The target was a Galaxin-like repeats domain-containing protein from Ridgeia piscesae.

Target sequence: MSRLQLVLCGLLLIACGSEGWFSDRKECSGTPYNSFTHLCCSDTLHEKTGFNDCCQGELYDKRTAFCWMSYSLMSYTLKCSGKPYHFRKEKCCGGQIMPTYDPSVDCCDGQIIDTSKYVCQKGNVKPL

Starting minibinder: QNFNLYKPVDNEEEFQEYKKEIIEKIKEVAKEYGISEKITNQMISYVKSKPLEESDEMTEPIQFLLQYYVQKLEEQ

Backbone model:
Amino acid sequence: MSRLQLVLCGLLLIACGSEGWFSDRKECSGTPYNSFTHLCCSDTLHEKTGFNDCCQGELYDKRTAFCWMSYSLMSYTLKCSGKPYHFRKEKCCGGQIMPTYDPSVDCCDGQIIDTSKYVCQKGNVKPL
Amino acid sequence: QNFNLYKPVDNEEEFQEYKKEIIEKIKEVAKEYGISEKITNQMISYVKSKPLEESDEMTEPIQFLLQYYVQKLEEQ
Repeated sequence: MSRLQLVLCGLLLIACGSEGWFSDRKECSGTPYNSFTHLCCSDTLHEKTGFNDCCQGELYDKRTAFCWMSYSLMSYTLKCSGKPYHFRKEKCCGGQIMPTYDPSVDCCDGQIIDTSKYVCQKGNVKPL
Repeated sequence: QNFNLYKPVDNEEEFQEYKKEIIEKIKEVAKEYGISEKITNQMISYVKSKPLEESDEMTEPIQFLLQYYVQKLEEQ
């Protein structure tokens, strides 16, 4: 929309003949709110945090979960020998949880290795 | 196993090529590890349905699902 069209529509509210961008109110259980700053989830208003969202009426944190196909809330949780870990922060190496972003360690064929002393080549631990 | 599929894209042409790469990776992993055709097709449909403006949020669910199912199949 051009700047001129927005100004004319704003100045001629009645002449627009619609509740288009002048009727920008969204409602949460009958309560108007600003969708740029808040979200409505299960009839409750929440401030947007940059990482919260709503999946089938359940408020969740996008850093720890996602709304699969718009209806199935799925946690980014995996298991390592029965212990839970976060897919984005850790990984499972031979039954042991290790951090994903730590360049001093690596996982080689189920073994955690010290990368200052070893390298993993095609699944084999080799001294440097 | 790490399925790092993220690739920054700036336009529709790059995005369509990126989608093809992700879909091919989904098929490769599914064939290698025996992920069911139903689950494979759901992942492919998800990728095909995503517009460019959702590119940054498209990849991570796929990376997780691939790792989740590979892990489950290896634990059998």

All structures and changes in binding described here came from prediction, and none was measured.

The first mutant changed the binder's glutamate 60 to valine, and predicted affinity fell sharply. In the starting design, Glu60 on helix 3 lay against the target's Tyr76, Phe87 and Arg88 and formed a salt bridge with the arginine. The mutant could not be placed reliably on the target. A short, branched valine probably lacked the reach to engage these loop residues.

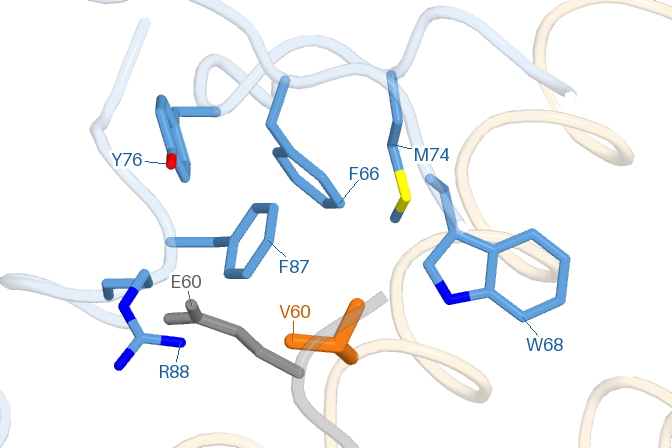
Glutamate 60 to valine, with the old side chain in gray, the new one in orange and target residues, including Tyr76, Phe87 and Arg88, in blue. Only one of the repeated predictions is pictured each time, with dashes for its possible hydrogen bonds; only those that persist from model to model count as bonds in the text.

Changing tyrosine 46 to alanine, on helix 2, left the modelled interaction about as strong. Both side chains touched the target's Trp68, so the large ring seemed dispensable. Elsewhere, the binder's Gln42 gained a hydrogen bond to target Tyr71, while its Glu60 and Gln67 lost contact with Phe87. The starting design remained the parent.

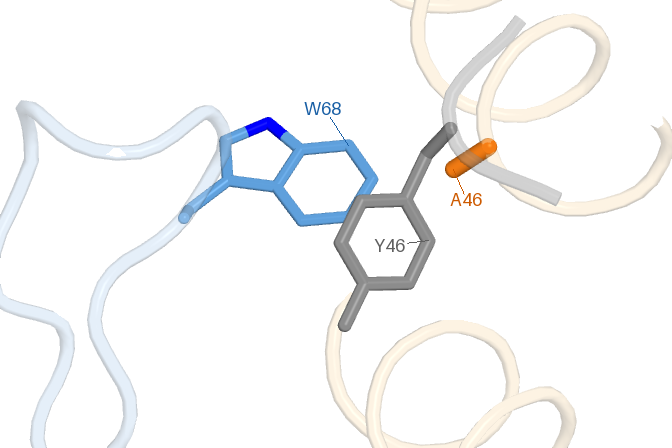
Tyrosine 46 to alanine, beside the target's Trp68.

With tyrosine 68 to leucine, the binder was far less likely to bind, by the model. Its Tyr68, on helix 3, had rested on the target's Leu78, and the mutant had no dependable binding position. Leucine kept the hydrophobic character, which suggests that the ring's size, its flat shape or its hydroxyl mattered.

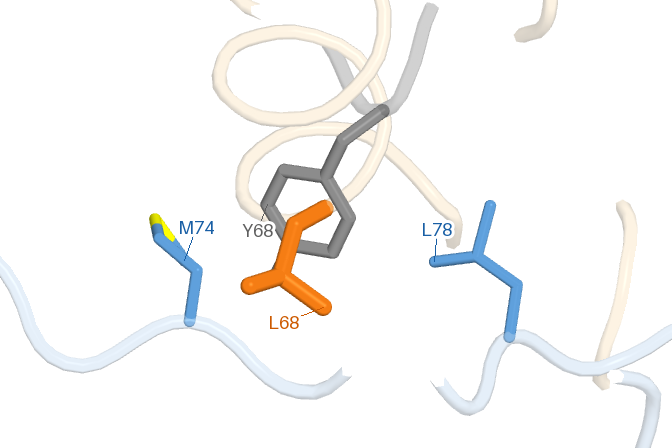
Tyrosine 68 to leucine, with the target's Met74 and Leu78.

The proline 61 to tryptophan mutant ranked far lower than the parent. Pro61, on helix 3, had sat against the target's Phe66. The prediction settled on no clear complex for the mutant, perhaps because the rigid double ring was too bulky for that space.

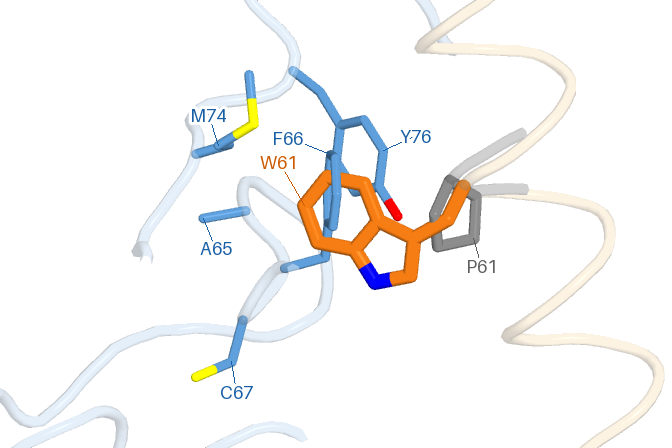
Proline 61 to tryptophan, laid onto the parent's pose near the target's Phe66, Met74 and Tyr76.

Leucine 65 to lysine was expected to give a much weaker binder. Leu65 had nestled among the target's Phe66, Trp68 and Met74, all hydrophobic strand residues, and the mutant's placement was uncertain. Burying a charge without a partner is costly, which probably made lysine a poor fit for this patch.

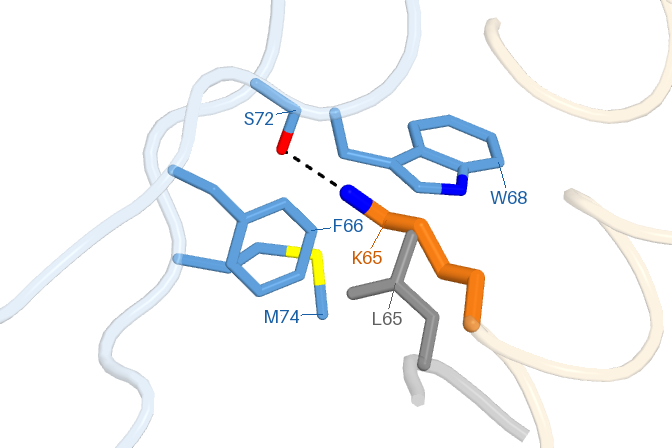
Leucine 65 to lysine, among the target's Phe66, Trp68, Ser72 and Met74.

The modelled interaction became much weaker with glutamine 71 to histidine. Gln71, late in helix 3, had leaned on the target's Lys79 and made a hydrogen bond to its backbone. No trustworthy arrangement emerged for the mutant. Histidine can also form hydrogen bonds, but its stiffer ring may have been unable to meet the backbone as the flexible amide did.

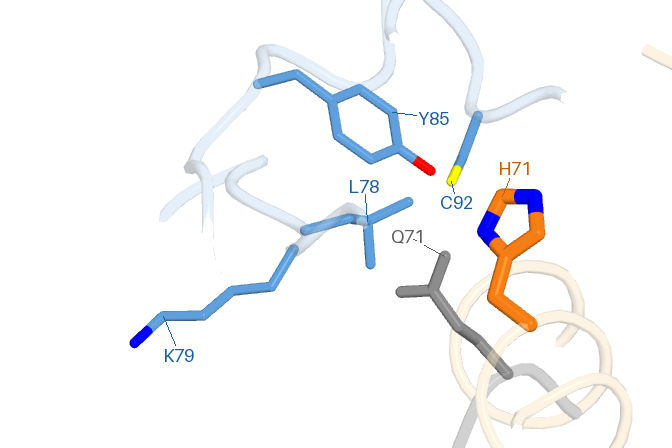
Glutamine 71 to histidine, overlaid on the parent's pose with the target's Leu78, Lys79, Tyr85 and Cys92.

Isoleucine 39 to glutamate, on helix 2, raised predicted affinity. Neither side chain touched the target consistently, and elsewhere the binder's Glu60 lost contact with Phe87 and its Leu65 with Met74. The contacts therefore did not explain the gain, although an effect on the binder's own helix or overall charge was possible. This mutant became the parent.

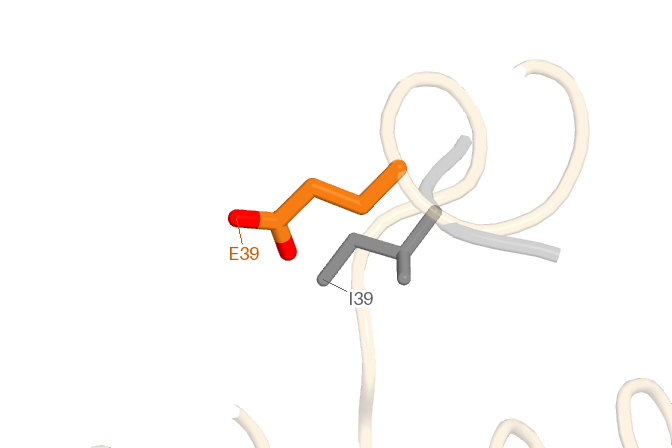
Isoleucine 39 to glutamate, with no target residue close enough to be drawn.

The methionine 43 to phenylalanine mutant was less likely to bind, by the model. Both residues reached from helix 2 to the target's Trp68. The binder's Glu60 regained Phe87 and its Leu65 regained Met74, while Gln67 lost Phe87. Flexible methionine may have fitted beside the tryptophan more easily than a rigid ring, though the contacts gave no clear cause.

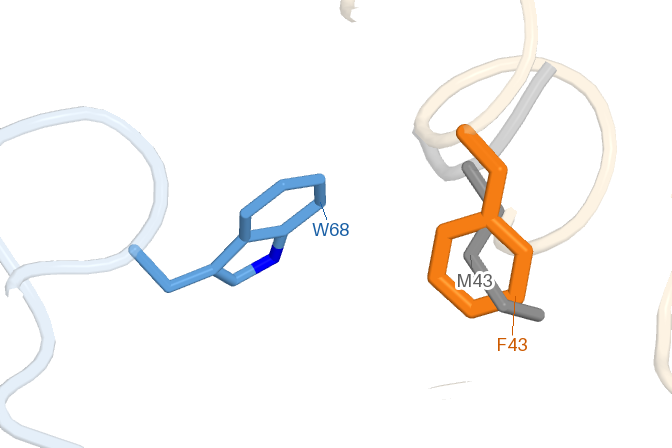
Methionine 43 to phenylalanine, next to the target's Trp68.

Predicted affinity dropped steeply with glutamine 67 to leucine. Gln67, on helix 3, had lain across the target's Leu78 and Phe87, and the mutant could not be docked with any certainty. Leucine might have seemed suited to those hydrophobic neighbours, but its branched shape or lack of a polar tip evidently did not suit the model's fit.

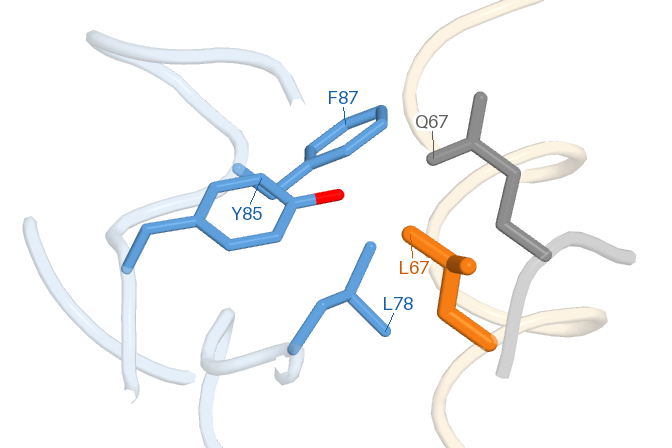
Glutamine 67 to leucine, set on the parent's pose beside the target's Leu78, Tyr85 and Phe87.

The glutamate 60 to tryptophan mutant ranked about level with the parent. Trp60 gave up the salt bridge to the target's Arg88 and a hydrogen bond to Tyr76, but still touched both and added Phe66. The binder's Pro61 shifted from Phe66 to Trp68, its Leu65 lost Phe66, and its Met43 lost Trp68. Broad ring contact apparently made up for the polar bonds, as valine could not, so the salt bridge was replaceable. Glu60 was retained.

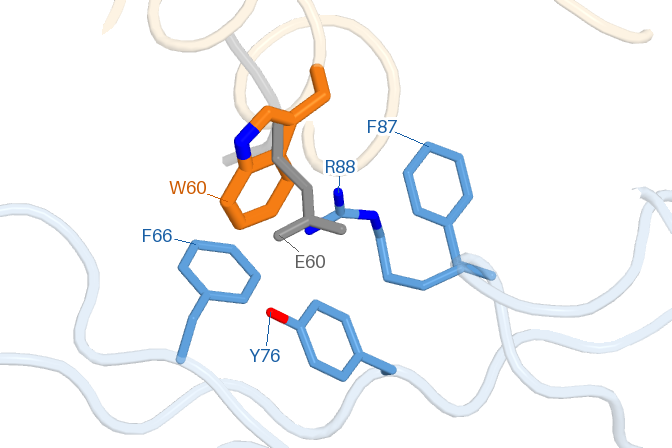
Glutamate 60 to tryptophan, with the target's Phe66, Tyr76, Phe87 and Arg88.

Phenylalanine 64 to histidine made the modelled interaction far weaker. Phe64 had occupied the middle of the interface, touching the target's Phe66, Ser75, Tyr76, Leu78 and Phe87. The mutant had no well-defined position on the target. A smaller, polar ring probably filled this largely hydrophobic hollow poorly.

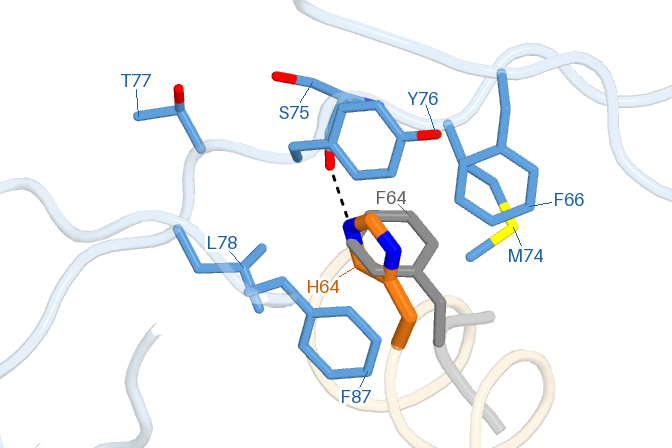
Phenylalanine 64 to histidine, surrounded by target residues including Phe66, Tyr76, Leu78 and Phe87.

Proline 61 to lysine was expected to give a stronger binder. Lys61 touched the target's Phe66 as proline had, and the only other difference was that the binder's Glu60 no longer lay against Tyr76. Lysine's flexible carbon chain may have covered the ring better while leaving its charge in water, and it may also have suited the helix. The mutation joined Glu39 in the new parent.

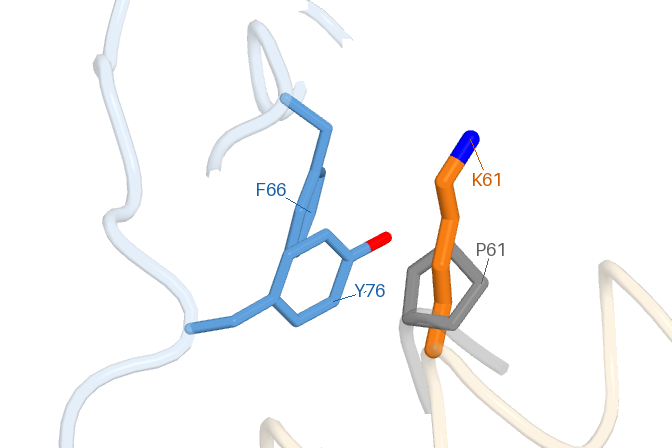
Proline 61 to lysine, near the target's Phe66 and Tyr76.

With phenylalanine 64 to leucine, predicted affinity fell a long way. Leu64 still touched the target's Phe66, Tyr76, Leu78 and Phe87, but missed Met74 and Ser75, which Phe64 reached in this parent. The binder's Leu65 picked up Met74, and its Gln71 lost Leu78. Taken with histidine, this suggested that the site needed a ring that was both large and nonpolar.

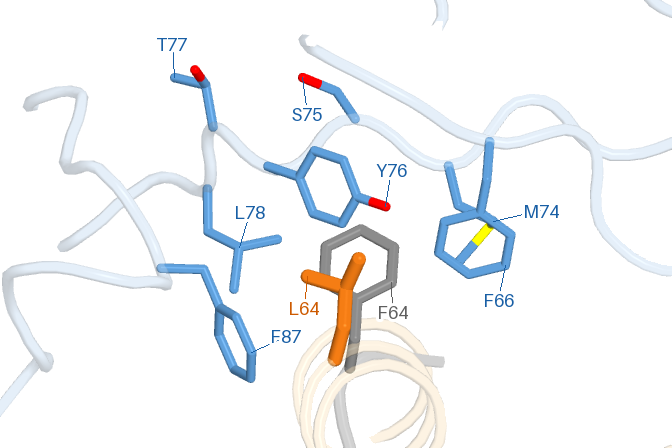
Phenylalanine 64 to leucine, with target residues including Phe66, Met74, Ser75, Tyr76, Leu78 and Phe87.

Asparagine 2 to aspartate made little difference to predicted affinity. Asn2, in the binder's N-terminal loop, had formed a hydrogen bond to the backbone of the target's Cys92, whereas Asp2 made no lasting contact. That bond at the edge of the interface seemed to contribute little, and the parent was kept.

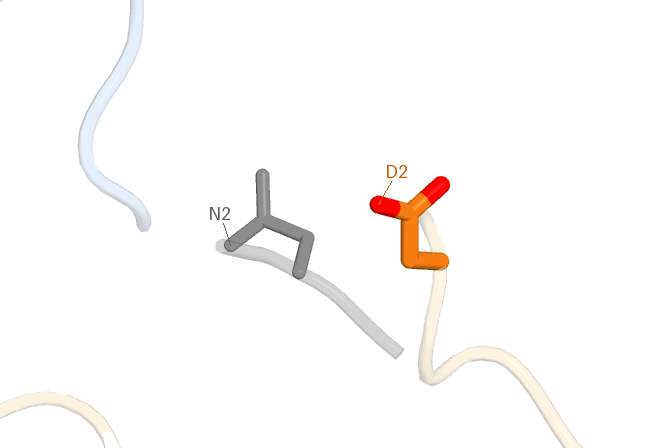
Asparagine 2 to aspartate, with the old binder laid onto the new pose and no target residue near enough to be drawn.

The glutamine 71 to tyrosine mutant was much less likely to bind, by the model. The binder's Tyr71 still touched the target's Lys79 but lost the hydrogen bond to its backbone, along with the parent's contact with Leu78. As with histidine, a ring seemed unable to stand in for the glutamine amide.

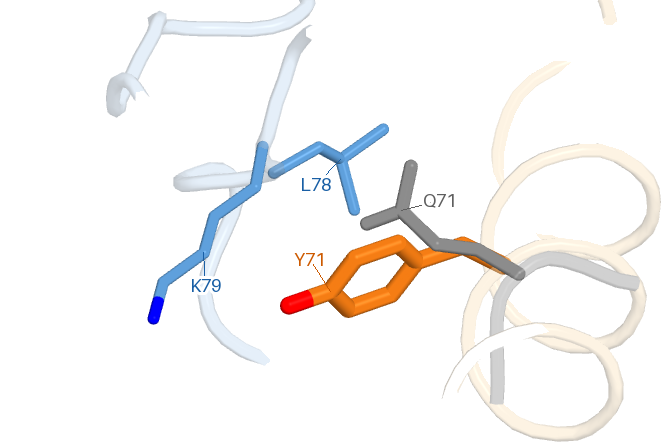
Glutamine 71 to tyrosine, beside the target's Leu78 and Lys79.

Lysine 61 to serine was expected to make a far weaker binder. Ser61 still touched the target's Phe66, but the binder's Phe64 lost Ser75 and its Gln67 lost Phe87, while Leu65 gained Met74. Small, polar serine presumably offered the ring too little nonpolar surface, and it also tends to stabilize helices less well than lysine.

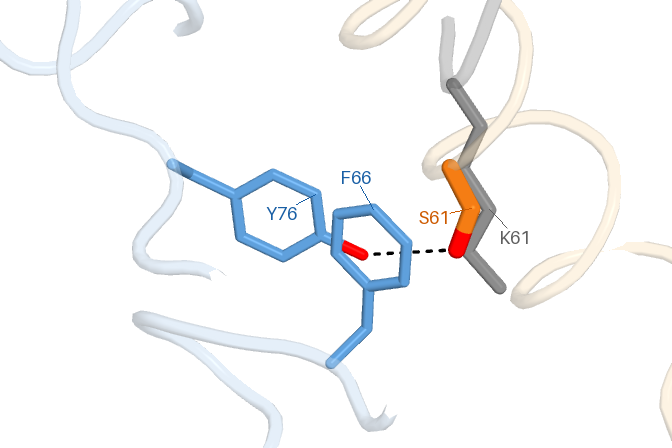
Lysine 61 to serine, with the target's Phe66 and Tyr76.

The modelled interaction held roughly steady with tyrosine 69 to leucine, on helix 3. The hydrogen bond from Tyr69 to the target's Trp68 disappeared, and Leu69 only grazed Met74. The binder's Lys61 gained a hydrogen bond to Tyr76 and its Leu65 reached Met74, while Gln67 lost Leu78. The original bond was either minor or offset by these shifts, and Tyr69 stayed.

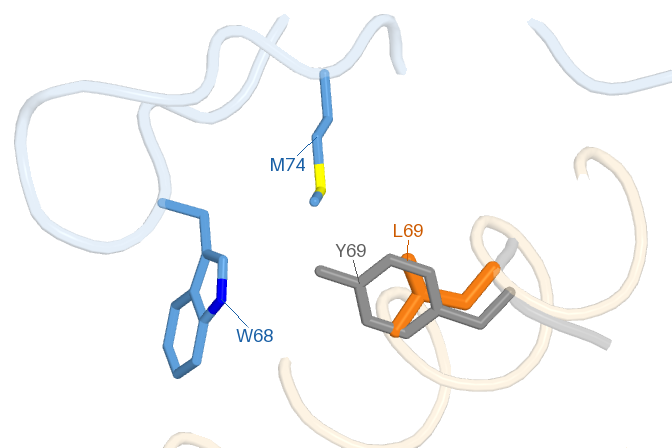
Tyrosine 69 to leucine, near the target's Trp68 and Met74.

Glutamine 42 to leucine, on helix 2, ranked much the same as the parent. Leu42 kept the contact with the target's Met69 but could not make glutamine's hydrogen bond to target Tyr71, and the binder's Gln67 lost Leu78. This position appeared to accept a polar or a nonpolar side chain, and the mutation was not carried forward.

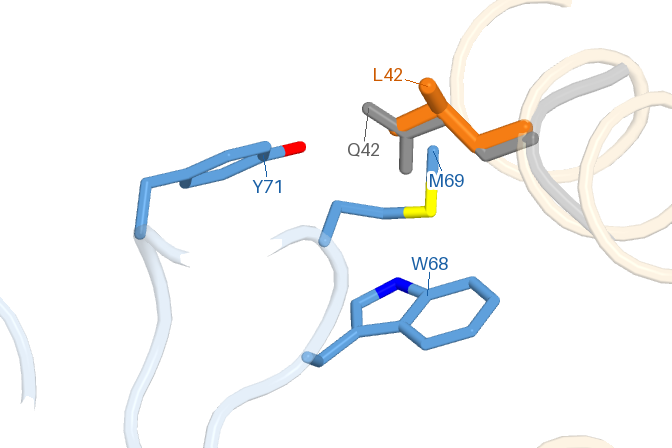
Glutamine 42 to leucine, with the target's Trp68, Met69 and Tyr71.

Lysine 61 to isoleucine left predicted affinity essentially unchanged. Ile61 touched the target's Trp68 as well as Phe66. The binder's Leu65 gained Met74, its Phe64 lost Met74 and Ser75, and its Gln42 lost the hydrogen bond to Tyr71. Since isoleucine matched lysine, carbon surface probably mattered more here than charge. Lys61 remained in place.

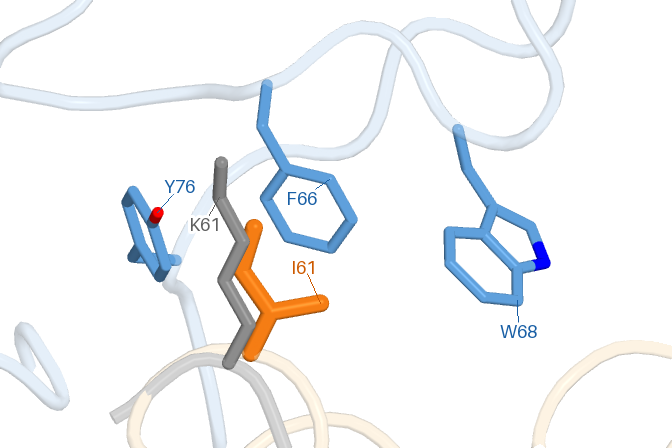
Lysine 61 to isoleucine, beside the target's Phe66, Trp68 and Tyr76.

The best design carried two mutations, isoleucine 39 to glutamate and proline 61 to lysine. It ranked far higher than the starting design, and its interface was predicted with confidence.

Final sequence: QNFNLYKPVDNEEEFQEYKKEIIEKIKEVAKEYGISEKETNQMISYVKSKPLEESDEMTEKIQFLLQYYVQKLEEQ

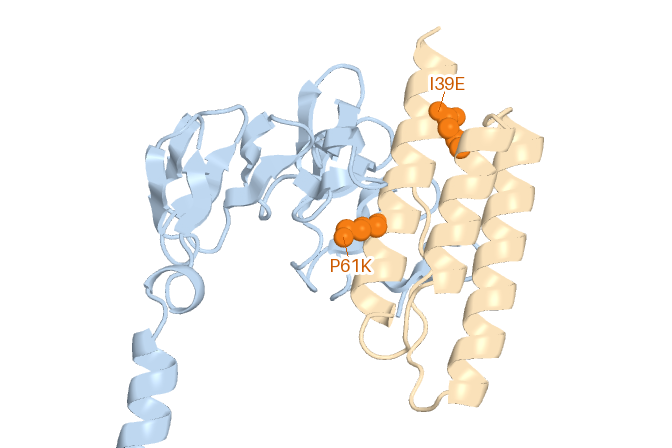
The final complex, with the target in pale blue, the binder in pale orange and the side chains that differ from the start as orange spheres.

Overall, the predictions favored a binder that laid helix 3 across the target's hydrophobic strand residues Phe66, Trp68, Met74 and Leu78 and the loop residues Tyr76 and Phe87. The binder's Phe64 formed the centre, flanked by hydrophobic Leu65 and aromatic Tyr68. Glutamine was preferred at 67, over Leu78 and Phe87, and at 71, where it bonded to the backbone of target Lys79. Position 60 called for a side chain able to reach Arg88, either glutamate or tryptophan. Position 61 did best with a moderate stretch of carbon against Phe66, from lysine or isoleucine.

Off that helix, the predictions preferred methionine to phenylalanine at binder position 43, and glutamate to isoleucine at 39, which lay clear of the target. Positions 2, 42, 46 and 69 each tolerated the one substitution tried. The changes to avoid, by the model, were valine at 60, serine or tryptophan at 61, a smaller or more polar residue at 64, a charge at 65, leucine at 67 or 68, and a ring at 71.